The target is an 83-residue portion of a bacterial H(+)-transporting two-sector ATPase, a proton-translocating enzyme. Its site spans a helical patch near the N-terminus, an acidic helix end and loop, and the C-terminal helix. The binder is an antibody Fv, numbered sequentially along each chain. All structures and outcomes are computed, so the binding effects are plausible predictions rather than measurements.

Target sequence: MKLSEEDKLVVARARKIQRFLSQPFFVAEVFTGSPGKYVSLKDTIRGFKGIMEGEYDHLPEQAFYMVGSIEEAVEKAKKTLTP

Starting design: VH: QVQLQQSDAELVKPGASVKISCKASGYNFMIYQMHWVKQKPEQGLEWIGYIMPSTGSTKYNEKFKGKATLTADKSSSTAYMQLNSLTSEDSAVYFCKMRLRHYWGQGTTLTVSS VL: DIVMTQSQKFMSTSLGNRVSVTCKASQNIIKYVAWFQQKPGQSPKTLIYSASTRQSGVPDRFTGSGSGTDFTLTINNVQSEDLAEYFCQQDLTLPWTFGGGTKLEIK

Computed backbone of the complex, before any changes:
């Protein structure tokens, strides 16, 4: 089954949400080698809502890995995509 | 394919309110933000805000909070912008705009005149 | 807010020439700039988005370049129908902000 352009967009948002919400706890750093992230509930809700509503459709999925706030995702995109 | 058809030009008196419409076709209205932009002669373009039709959620430029109210009618695929307490500073051309595909409506000219 | 500056308000050229319209962002916007053409009495028409991606139906004589803070719209082989005002816009973050525009005149 081929995904429509609209379905691809919804899947892309879902993957970004998955990355944004799937942050390791402090303890998980020992198991994964990745630093744990402390994230406030307010920052999490704000970021989730923004992604769901398409505010960050232009950013690549990689920007949403291992960030605490949505503003960190934007800054990470600047560092990783700017030559 | 994508079309954003806006309502006709308006001539209104100061202090009144106006509601400008933007009917969308050619795509899934529910999953894309609808943005609104103001253009005054010789002053350029200003972003007003957006609405997400699926949720009704809005975000506004601080300059337009209290001036503009954005709504959407899911059944008709139409976005609306209401402008309140009109003054001559509100005279402008107003556009709806779809972000991801960069399509513009044709514009609605608002003239606020005594 | 990110300020978008188009330092030249007016440019004049002849048919067939090349012109470049510049736009500078007050902070790094990566590649998230769009360029619009607006003819008198008409709505804006998107020419370029993501700095260099041409919108469908736009002639290949329109090209965009740049990254970070400095961006350029280049019009090759200028035609009479290119008489218009050209705007840049950043769409990295809200609020969207727009350049002041550059009016292109053709002698």
């Amino acid at each position: 089954m081929k995904l429509s352009e609209e379905d691809k967009l919804v899947v892309a948002r879902a993957r970004k949400i998955q990355r944004f919400l799937s942050q390791p706890f402090f303890v998980a750093e020992v198991f994964t080698g990745s630093p744990g992230k402390y994230v406030s509930l307010k920052d999490t809700i704000r970021g989730f809502k923004g992604i769901m509503e398409g505010e960050y459709d232009h950013l690549p999925e990689q920007a949403f890995y291992m960030v605490g706030s949505i503003e960190e995702a934007v800054e990470k995109a600047k560092k990783t995509l700017t030559p | 394919q994508v079309q954003l058809q806006q309502s006709d030009a308006e001539l209104v008196k100061p202090g009144a309110s106006v509601k400008i419409s933007c009917k969308a076709s050619g795509y899934n209205f529910m999953i894309y933000q609808m943005h609104w932009v103001k253009q005054k002669p010789e002053q350029g373009l200003e972003w007003i805000g957006y609405i997400m039709p699926s949720t009704g959620s809005t975000k506004y430029n601080e300059k337009f909070k209290g001036k503009a109210t954005l709504t959407a009618d899911k059944s008709s695929s139409t976005a609306y912008m209401q402008l309140n307490s009109l003054t001559s500073e509100d005279s402008a051309v107003y556009f709806c705009k779809m972000r991801l595909r960069h399509y513009w409506g044709q514009g609605t000219t608002l003239t606020v005149s005594s | 807010d990110i300020v978008m500056t188009q330092s030249q308000k007016f440019m004049s050229t002849s048919l067939g020439n090349r012109v470049s319209v510049t736009c500078k962002a007050s902070q790094n916007i990566i590649k998230y700039v769009a360029w619009f053409q607006q003819k008198p009495g008409q709505s804006p028409k998107t020419l370029i988005y993501s700095a260099s991606t041409r919108q469908s139906g736009v002639p290949d004589r329109f090209t965009g370049s740049g990254s970070g803070t400095d961006f350029t719209l280049t019009i090759n082989n200028v035609q009479s129908e290119d008489l218009a005002e050209y705007f840049c816009q950043q769409d990295l973050t809200l609020p969207w902000t727009f350049g002041g525009g550059t009016k292109l005149e053709i002698k």

## Trial 1

Heavy-chain p.Tyr27Phe removes the hydroxyl from a CDR-H1 residue that only grazes target Glu6. The variant ranks level with the starting design, which remains the current lead. Phe27 makes no lasting target contact, suggesting that the hydroxyl contributes little.

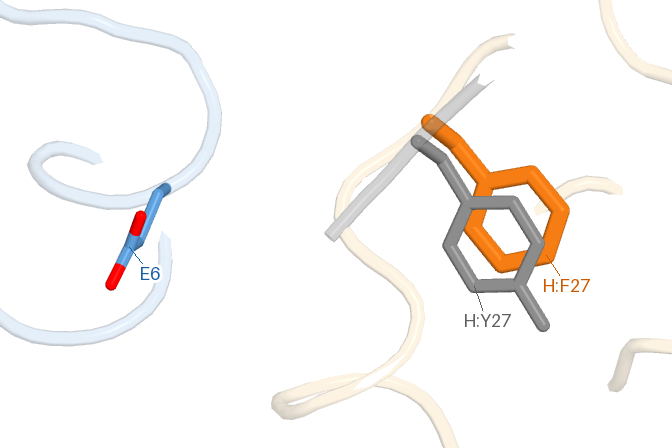
Heavy-chain p.Tyr27Phe near target Glu6, with the old side chain gray, the new one orange and target residues blue. Throughout, dashed lines are the polar contacts of just the one model drawn; only those that persist from model to model count as bonds in the text.

## Trial 2

Heavy-chain p.Asn28Tyr accompanies light-chain p.Ile30Gly/p.Tyr32Ile. Asn28 lies against target Glu6, and Ile30 against target Ala77, Lys78 and Leu81. Tyr32 covers target His58 and Leu59 and hydrogen-bonds to the His58 backbone.

The combination underperforms in silico. Tyr28 preserves the Glu6 contacts, but Gly30 only brushes Lys78, and Ile32 loses both Leu59 and the hydrogen bond. Reduced nonpolar coverage by CDR-L1 is a likely cause.

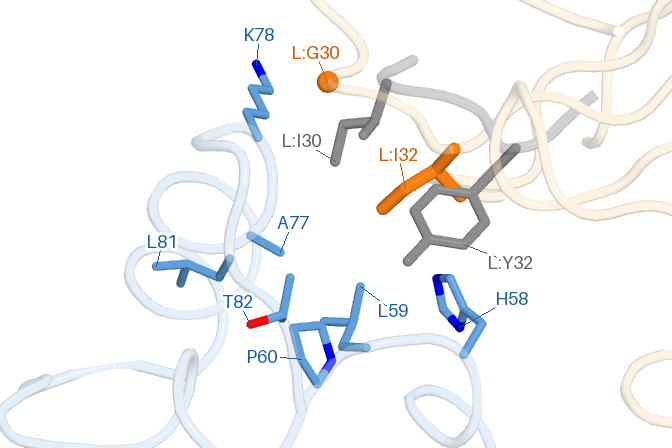
Light-chain p.Ile30Gly/p.Tyr32Ile with target His58, Leu59, Ala77, Lys78 and Leu81.

## Trial 3

Heavy-chain p.Ile31Val/p.Leu100Trp is paired with light-chain p.Tyr32Asn. Ile31 touches target Glu6 and bonds through its backbone to target Arg13, Leu100 skims target Leu9, and Tyr32 covers target His58 and Leu59.

This variant is a poorer predicted binder than the current lead. Its placement on the target is too uncertain for contacts to explain the result.

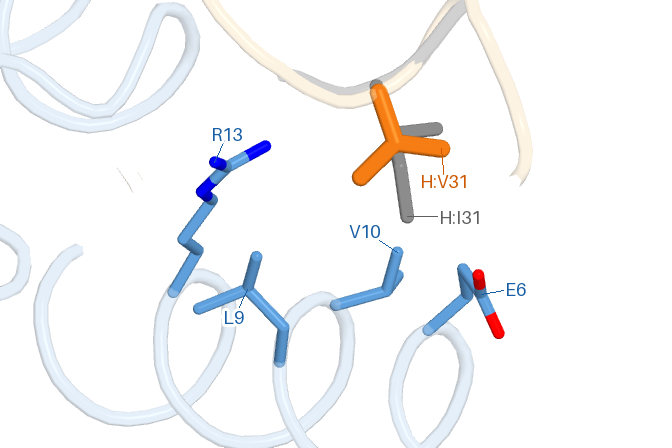
Heavy-chain p.Ile31Val with target Glu6, Leu9, Val10 and Arg13.

## Trial 4

Heavy-chain p.Met52Asn/p.Arg101Lys comes with light-chain p.Ile30Val. Met52 rests against target Glu53, Arg101 has no persistent partner, and Ile30 meets the target's C-terminal helix.

The design ranks worse, and no reliable complex emerges. Shortening two nonpolar contact residues may be costly, but the three mutations cannot be separated.

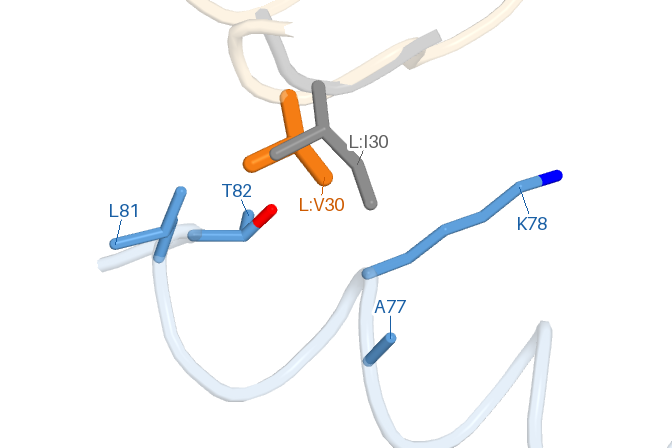
Light-chain p.Ile30Val with target Ala77, Lys78, Leu81 and Thr82.

## Trial 5

Heavy-chain p.Thr55Lys and light-chain p.Tyr32Arg introduce positive charges. Thr55 hydrogen-bonds to target Glu53, while Tyr32 engages target His58 and Leu59.

The modelled interaction gets weaker. Lys55 forms no salt bridge and merely grazes target Met52, and Arg32 retains only contact with His58. The added charges apparently fail to compensate for the lost hydrogen bonds and packing.

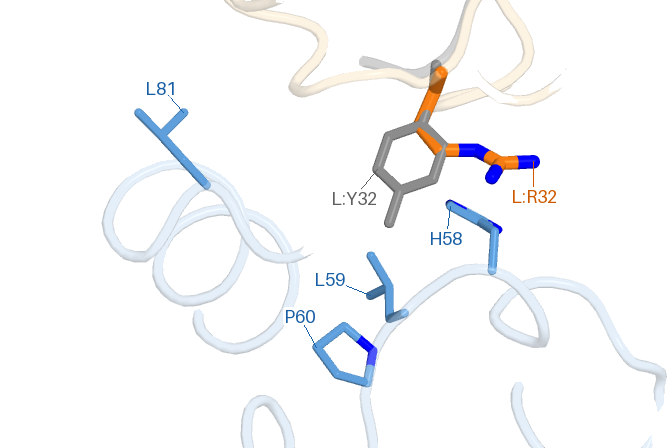
Light-chain p.Tyr32Arg with target His58, Leu59, Pro60 and Leu81.

## Trial 6

Heavy-chain p.Ser57Gly removes a CDR-H2 side chain at a position that hydrogen-bonds to target Lys49 and Glu53. The mutation outperforms the starting design in silico and becomes the current lead.

Gly57 makes little contact itself, but heavy-chain Tyr50 and Lys59 now pack against target Glu53 and Glu55, respectively. Glycine may let the loop settle closer, outweighing the lost bonds.

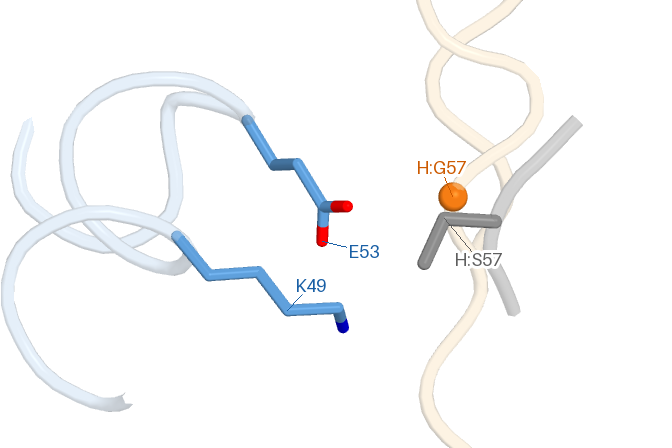
Heavy-chain p.Ser57Gly with target Lys49 and Glu53.

## Trial 7

Heavy-chain p.Tyr27Phe/p.Asn28Arg is combined with light-chain p.Tyr32Gly. Tyr27 grazes target Glu6, Asn28 hydrogen-bonds to it, and Tyr32 lies over target His58 and Leu59.

The set is computed to be strongly unfavorable. Arg28 gains a salt bridge to target Asp7 but loses a hydrogen bond to Glu6, Gly32 disengages, and the packing gained in trial 6 disappears. With p.Tyr27Phe neutral on its own earlier, suspicion falls on the other two mutations, particularly the loss of the light-chain ring.

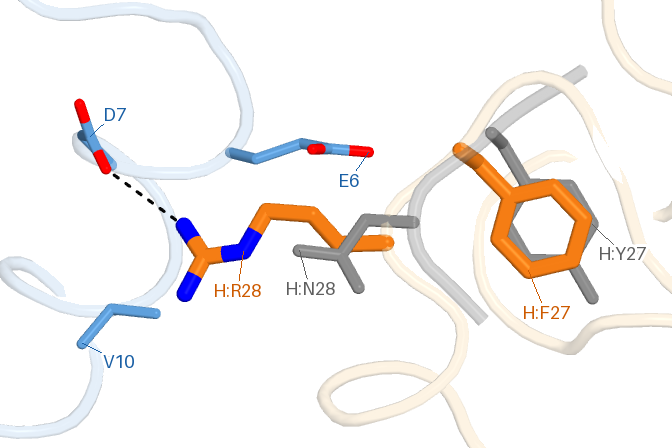
Heavy-chain p.Tyr27Phe/p.Asn28Arg with target Glu6, Asp7 and Val10.

## Trial 8

Heavy-chain p.Ile31Pro/p.Arg99Met/p.Leu100Tyr alters CDR-H1 and CDR-H3. Ile31 contacts target Glu6 and Arg13, and Arg99 hydrogen-bonds to target His58 and the Glu55 backbone. In the current lead, Leu100 touches target Leu9 and Asp57.

The variant ranks far worse. The binder shifts, Pro31 keeps only the backbone bond to Arg13, and neither new CDR-H3 residue holds a contact. Methionine cannot reproduce arginine's hydrogen bonding to the acidic loop, which probably contributes.

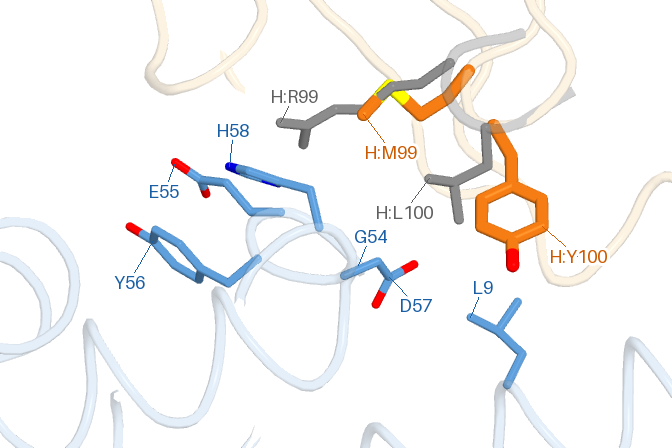
Heavy-chain p.Arg99Met/p.Leu100Tyr with target Leu9, Glu55, Asp57 and His58.

## Trial 9

Heavy-chain p.Lys59Asn and light-chain p.Leu92Thr shorten two side chains. Lys59 forms a salt bridge with target Glu55. Leu92 touches target Val74 and bonds through its backbone to target His58.

The pair underperforms the current lead in silico. Asn59 scarcely reaches Glu55, and Thr92 keeps the backbone bond but loses Val74. Either the missing charge pair or the missing hydrophobic contact could be responsible.

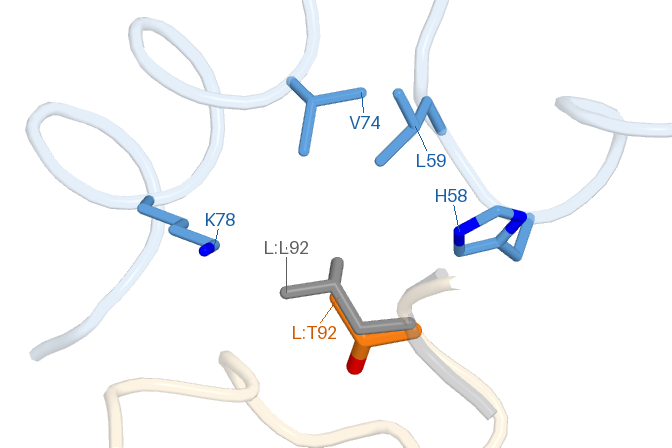
Light-chain p.Leu92Thr with target His58, Leu59, Val74 and Lys78.

## Trial 10

Heavy-chain p.Met52Phe is joined by light-chain p.Thr93Leu. Met52 lies against target Glu53, while Thr93 in CDR-L3 has only marginal contact with target Val74.

The result is a better predicted binder, and it becomes the current lead. Phe52 maintains the Glu53 contact, Leu93 packs against Val74, and light-chain Asn28 gains packing with target Thr82. Fuller burial of nonpolar surface is a plausible reason, although neither mutation is tested alone.

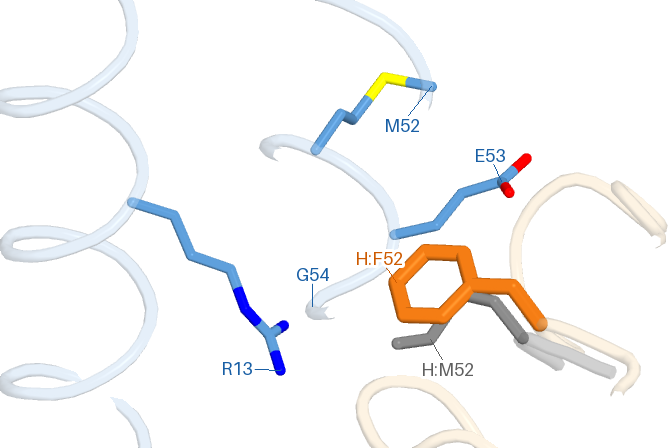
Heavy-chain p.Met52Phe with target Arg13, Met52, Glu53 and Gly54.

## Trial 11

Heavy-chain p.Ile31Thr places a smaller, polar side chain where isoleucine meets target Glu6 and Arg13. The ranking is essentially unchanged, and the current lead stays. Thr31 preserves both contacts, probably because the Arg13 bond uses the binder backbone and threonine can still reach Glu6.

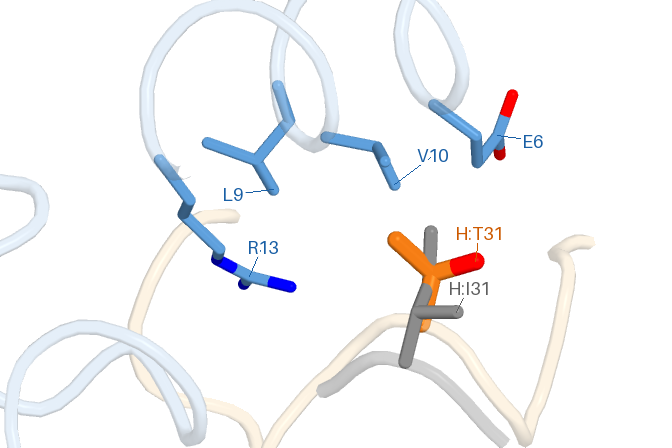
Heavy-chain p.Ile31Thr with target Glu6, Leu9, Val10 and Arg13.

## Trial 12

Light-chain p.Gln27Glu puts a charge on a residue that hydrogen-bonds to target Lys78. The mutation is computed to be neutral and is not retained. Glu27 forms a salt bridge with Lys78, but the cost of desolvating the charges may cancel any advantage.

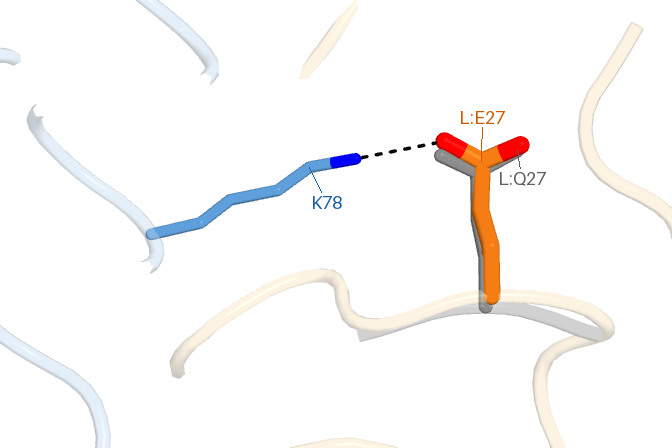
Light-chain p.Gln27Glu with target Lys78.

## Trial 13

Light-chain p.Leu94Gly removes a side chain resting against target Glu55. The modelled interaction is about as strong as before, so the current lead stands. Gly94 loses contact, but light-chain Trp96 now meets Glu55, and heavy-chain Tyr50 switches its hydrogen bond from target Glu53 to Glu55. These neighbors appear to compensate.

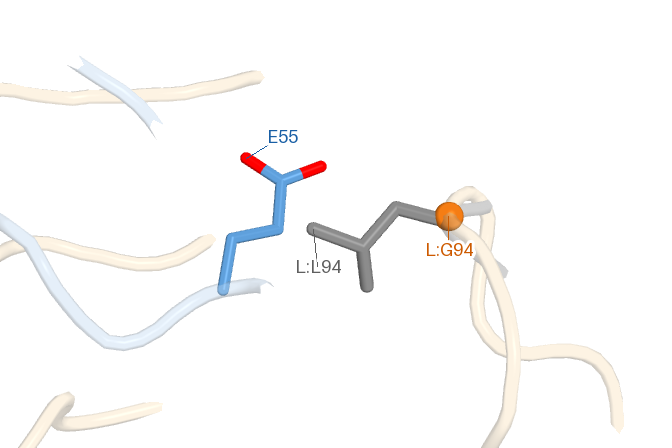
Light-chain p.Leu94Gly with target Glu55.

## Trial 14

Heavy-chain p.Arg99Ser accompanies light-chain p.Tyr32Asn/p.Leu92Arg. All three original residues hydrogen-bond to target His58. Arg99 also bonds to the backbone of target Gly54 and Glu55, while Tyr32 and Leu92 touch target Leu59 and Val74, respectively.

The design ranks far worse and yields no dependable binding geometry. New contacts cannot be assigned, but changing three partners of His58 together may dismantle the center of the interface.

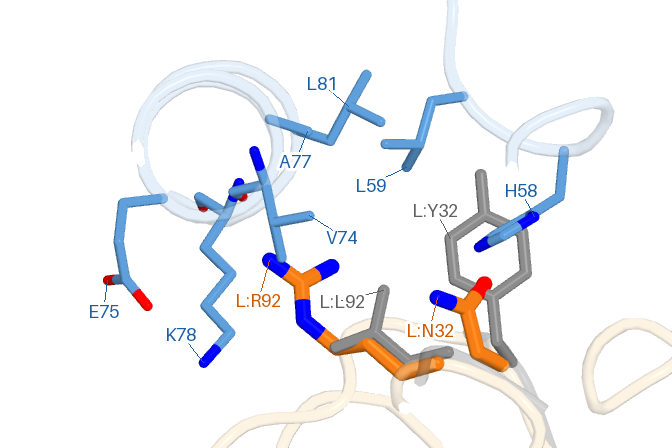
Light-chain p.Tyr32Asn/p.Leu92Arg, overlaid on the earlier design's pose, with target His58, Leu59, Val74 and Lys78.

## Trial 15

Heavy-chain p.Thr58Asn changes a residue whose backbone hydrogen-bonds to target Lys49. The variant performs on a par with the current lead in silico and is not carried forward. Asn58 keeps the bond, as expected for a contact that does not use the side chain.

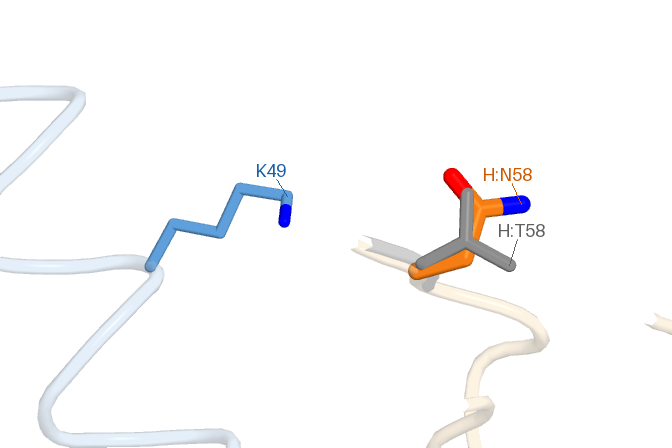
Heavy-chain p.Thr58Asn with target Lys49.

## Trial 16

Heavy-chain p.Gln33Asn/p.Leu100Asn comes with light-chain p.Lys31Ile. Gln33 hydrogen-bonds to the backbone of target Glu53. Neither Leu100 nor Lys31 has a consistent target partner in the current lead.

The modelled interaction gets stronger, and this variant takes the lead. Asn33 keeps the Glu53 bond, Asn100 hydrogen-bonds to target Asp57, and Ile31 packs against target Pro83. Matching an amide to a carboxylate and a hydrocarbon to a proline ring probably helps, though the individual contributions are unresolved.

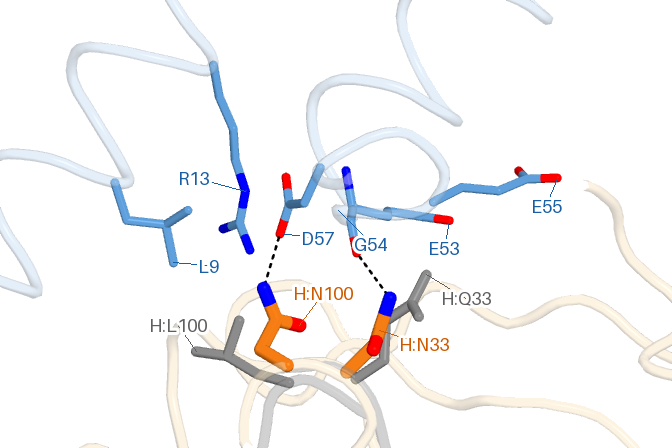
Heavy-chain p.Gln33Asn/p.Leu100Asn with target Glu53, Gly54, Glu55 and Asp57.

## Design preferences of the target

The best design overall is that of trial 16, carrying heavy-chain p.Gln33Asn/p.Met52Phe/p.Ser57Gly/p.Leu100Asn and light-chain p.Lys31Ile/p.Thr93Leu. It is a far better predicted binder than the starting design, with a confidently modelled interface.

Final design: VH: QVQLQQSDAELVKPGASVKISCKASGYNFMIYNMHWVKQKPEQGLEWIGYIFPSTGGTKYNEKFKGKATLTADKSSSTAYMQLNSLTSEDSAVYFCKMRNRHYWGQGTTLTVSS VL: DIVMTQSQKFMSTSLGNRVSVTCKASQNIIIYVAWFQQKPGQSPKTLIYSASTRQSGVPDRFTGSGSGTDFTLTINNVQSEDLAEYFCQQDLLLPWTFGGGTKLEIK

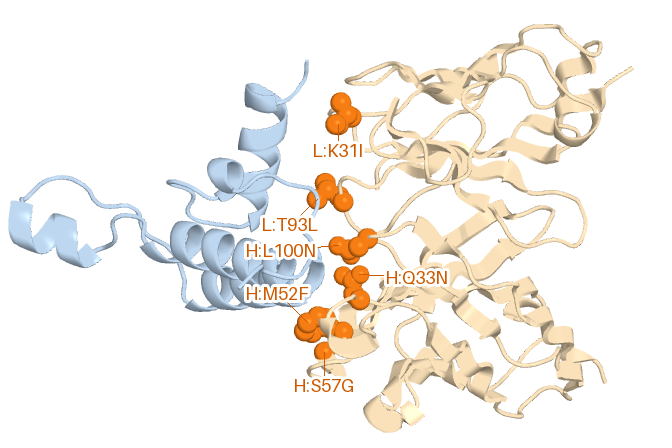
The final complex, with the target pale blue, the binder pale orange and side chains that differ from the start shown as orange spheres.

Along the target's Glu53 to His58 stretch, the predictions favor hydrogen-bond donors and well-placed positive charges: heavy-chain Asn33, Tyr50, Lys59, Arg99 and Asn100. Heavy-chain Phe52 supplies packing, and Gly57, the only improvement isolated as a single mutation, seems to allow a closer fit. Light-chain Tyr32 provides both a ring and a hydroxyl at target His58 and Leu59. Toward the target's C-terminus, the predictions favor sizeable aliphatic side chains, with light-chain Leu92 and Leu93 at Val74, Ile30 at Ala77 and Leu81, and Ile31 at Pro83.

Heavy-chain positions 27, 31 and 58 and light-chain positions 27 and 94 tolerate the single mutations tested, and an extra salt bridge does not guarantee a predicted gain. Although the evidence comes from combined mutations, the predictions argue against replacing light-chain Tyr32 or heavy-chain Arg99, shortening light-chain Ile30, Leu92 or heavy-chain Lys59, and placing a bulky aromatic at heavy-chain position 100.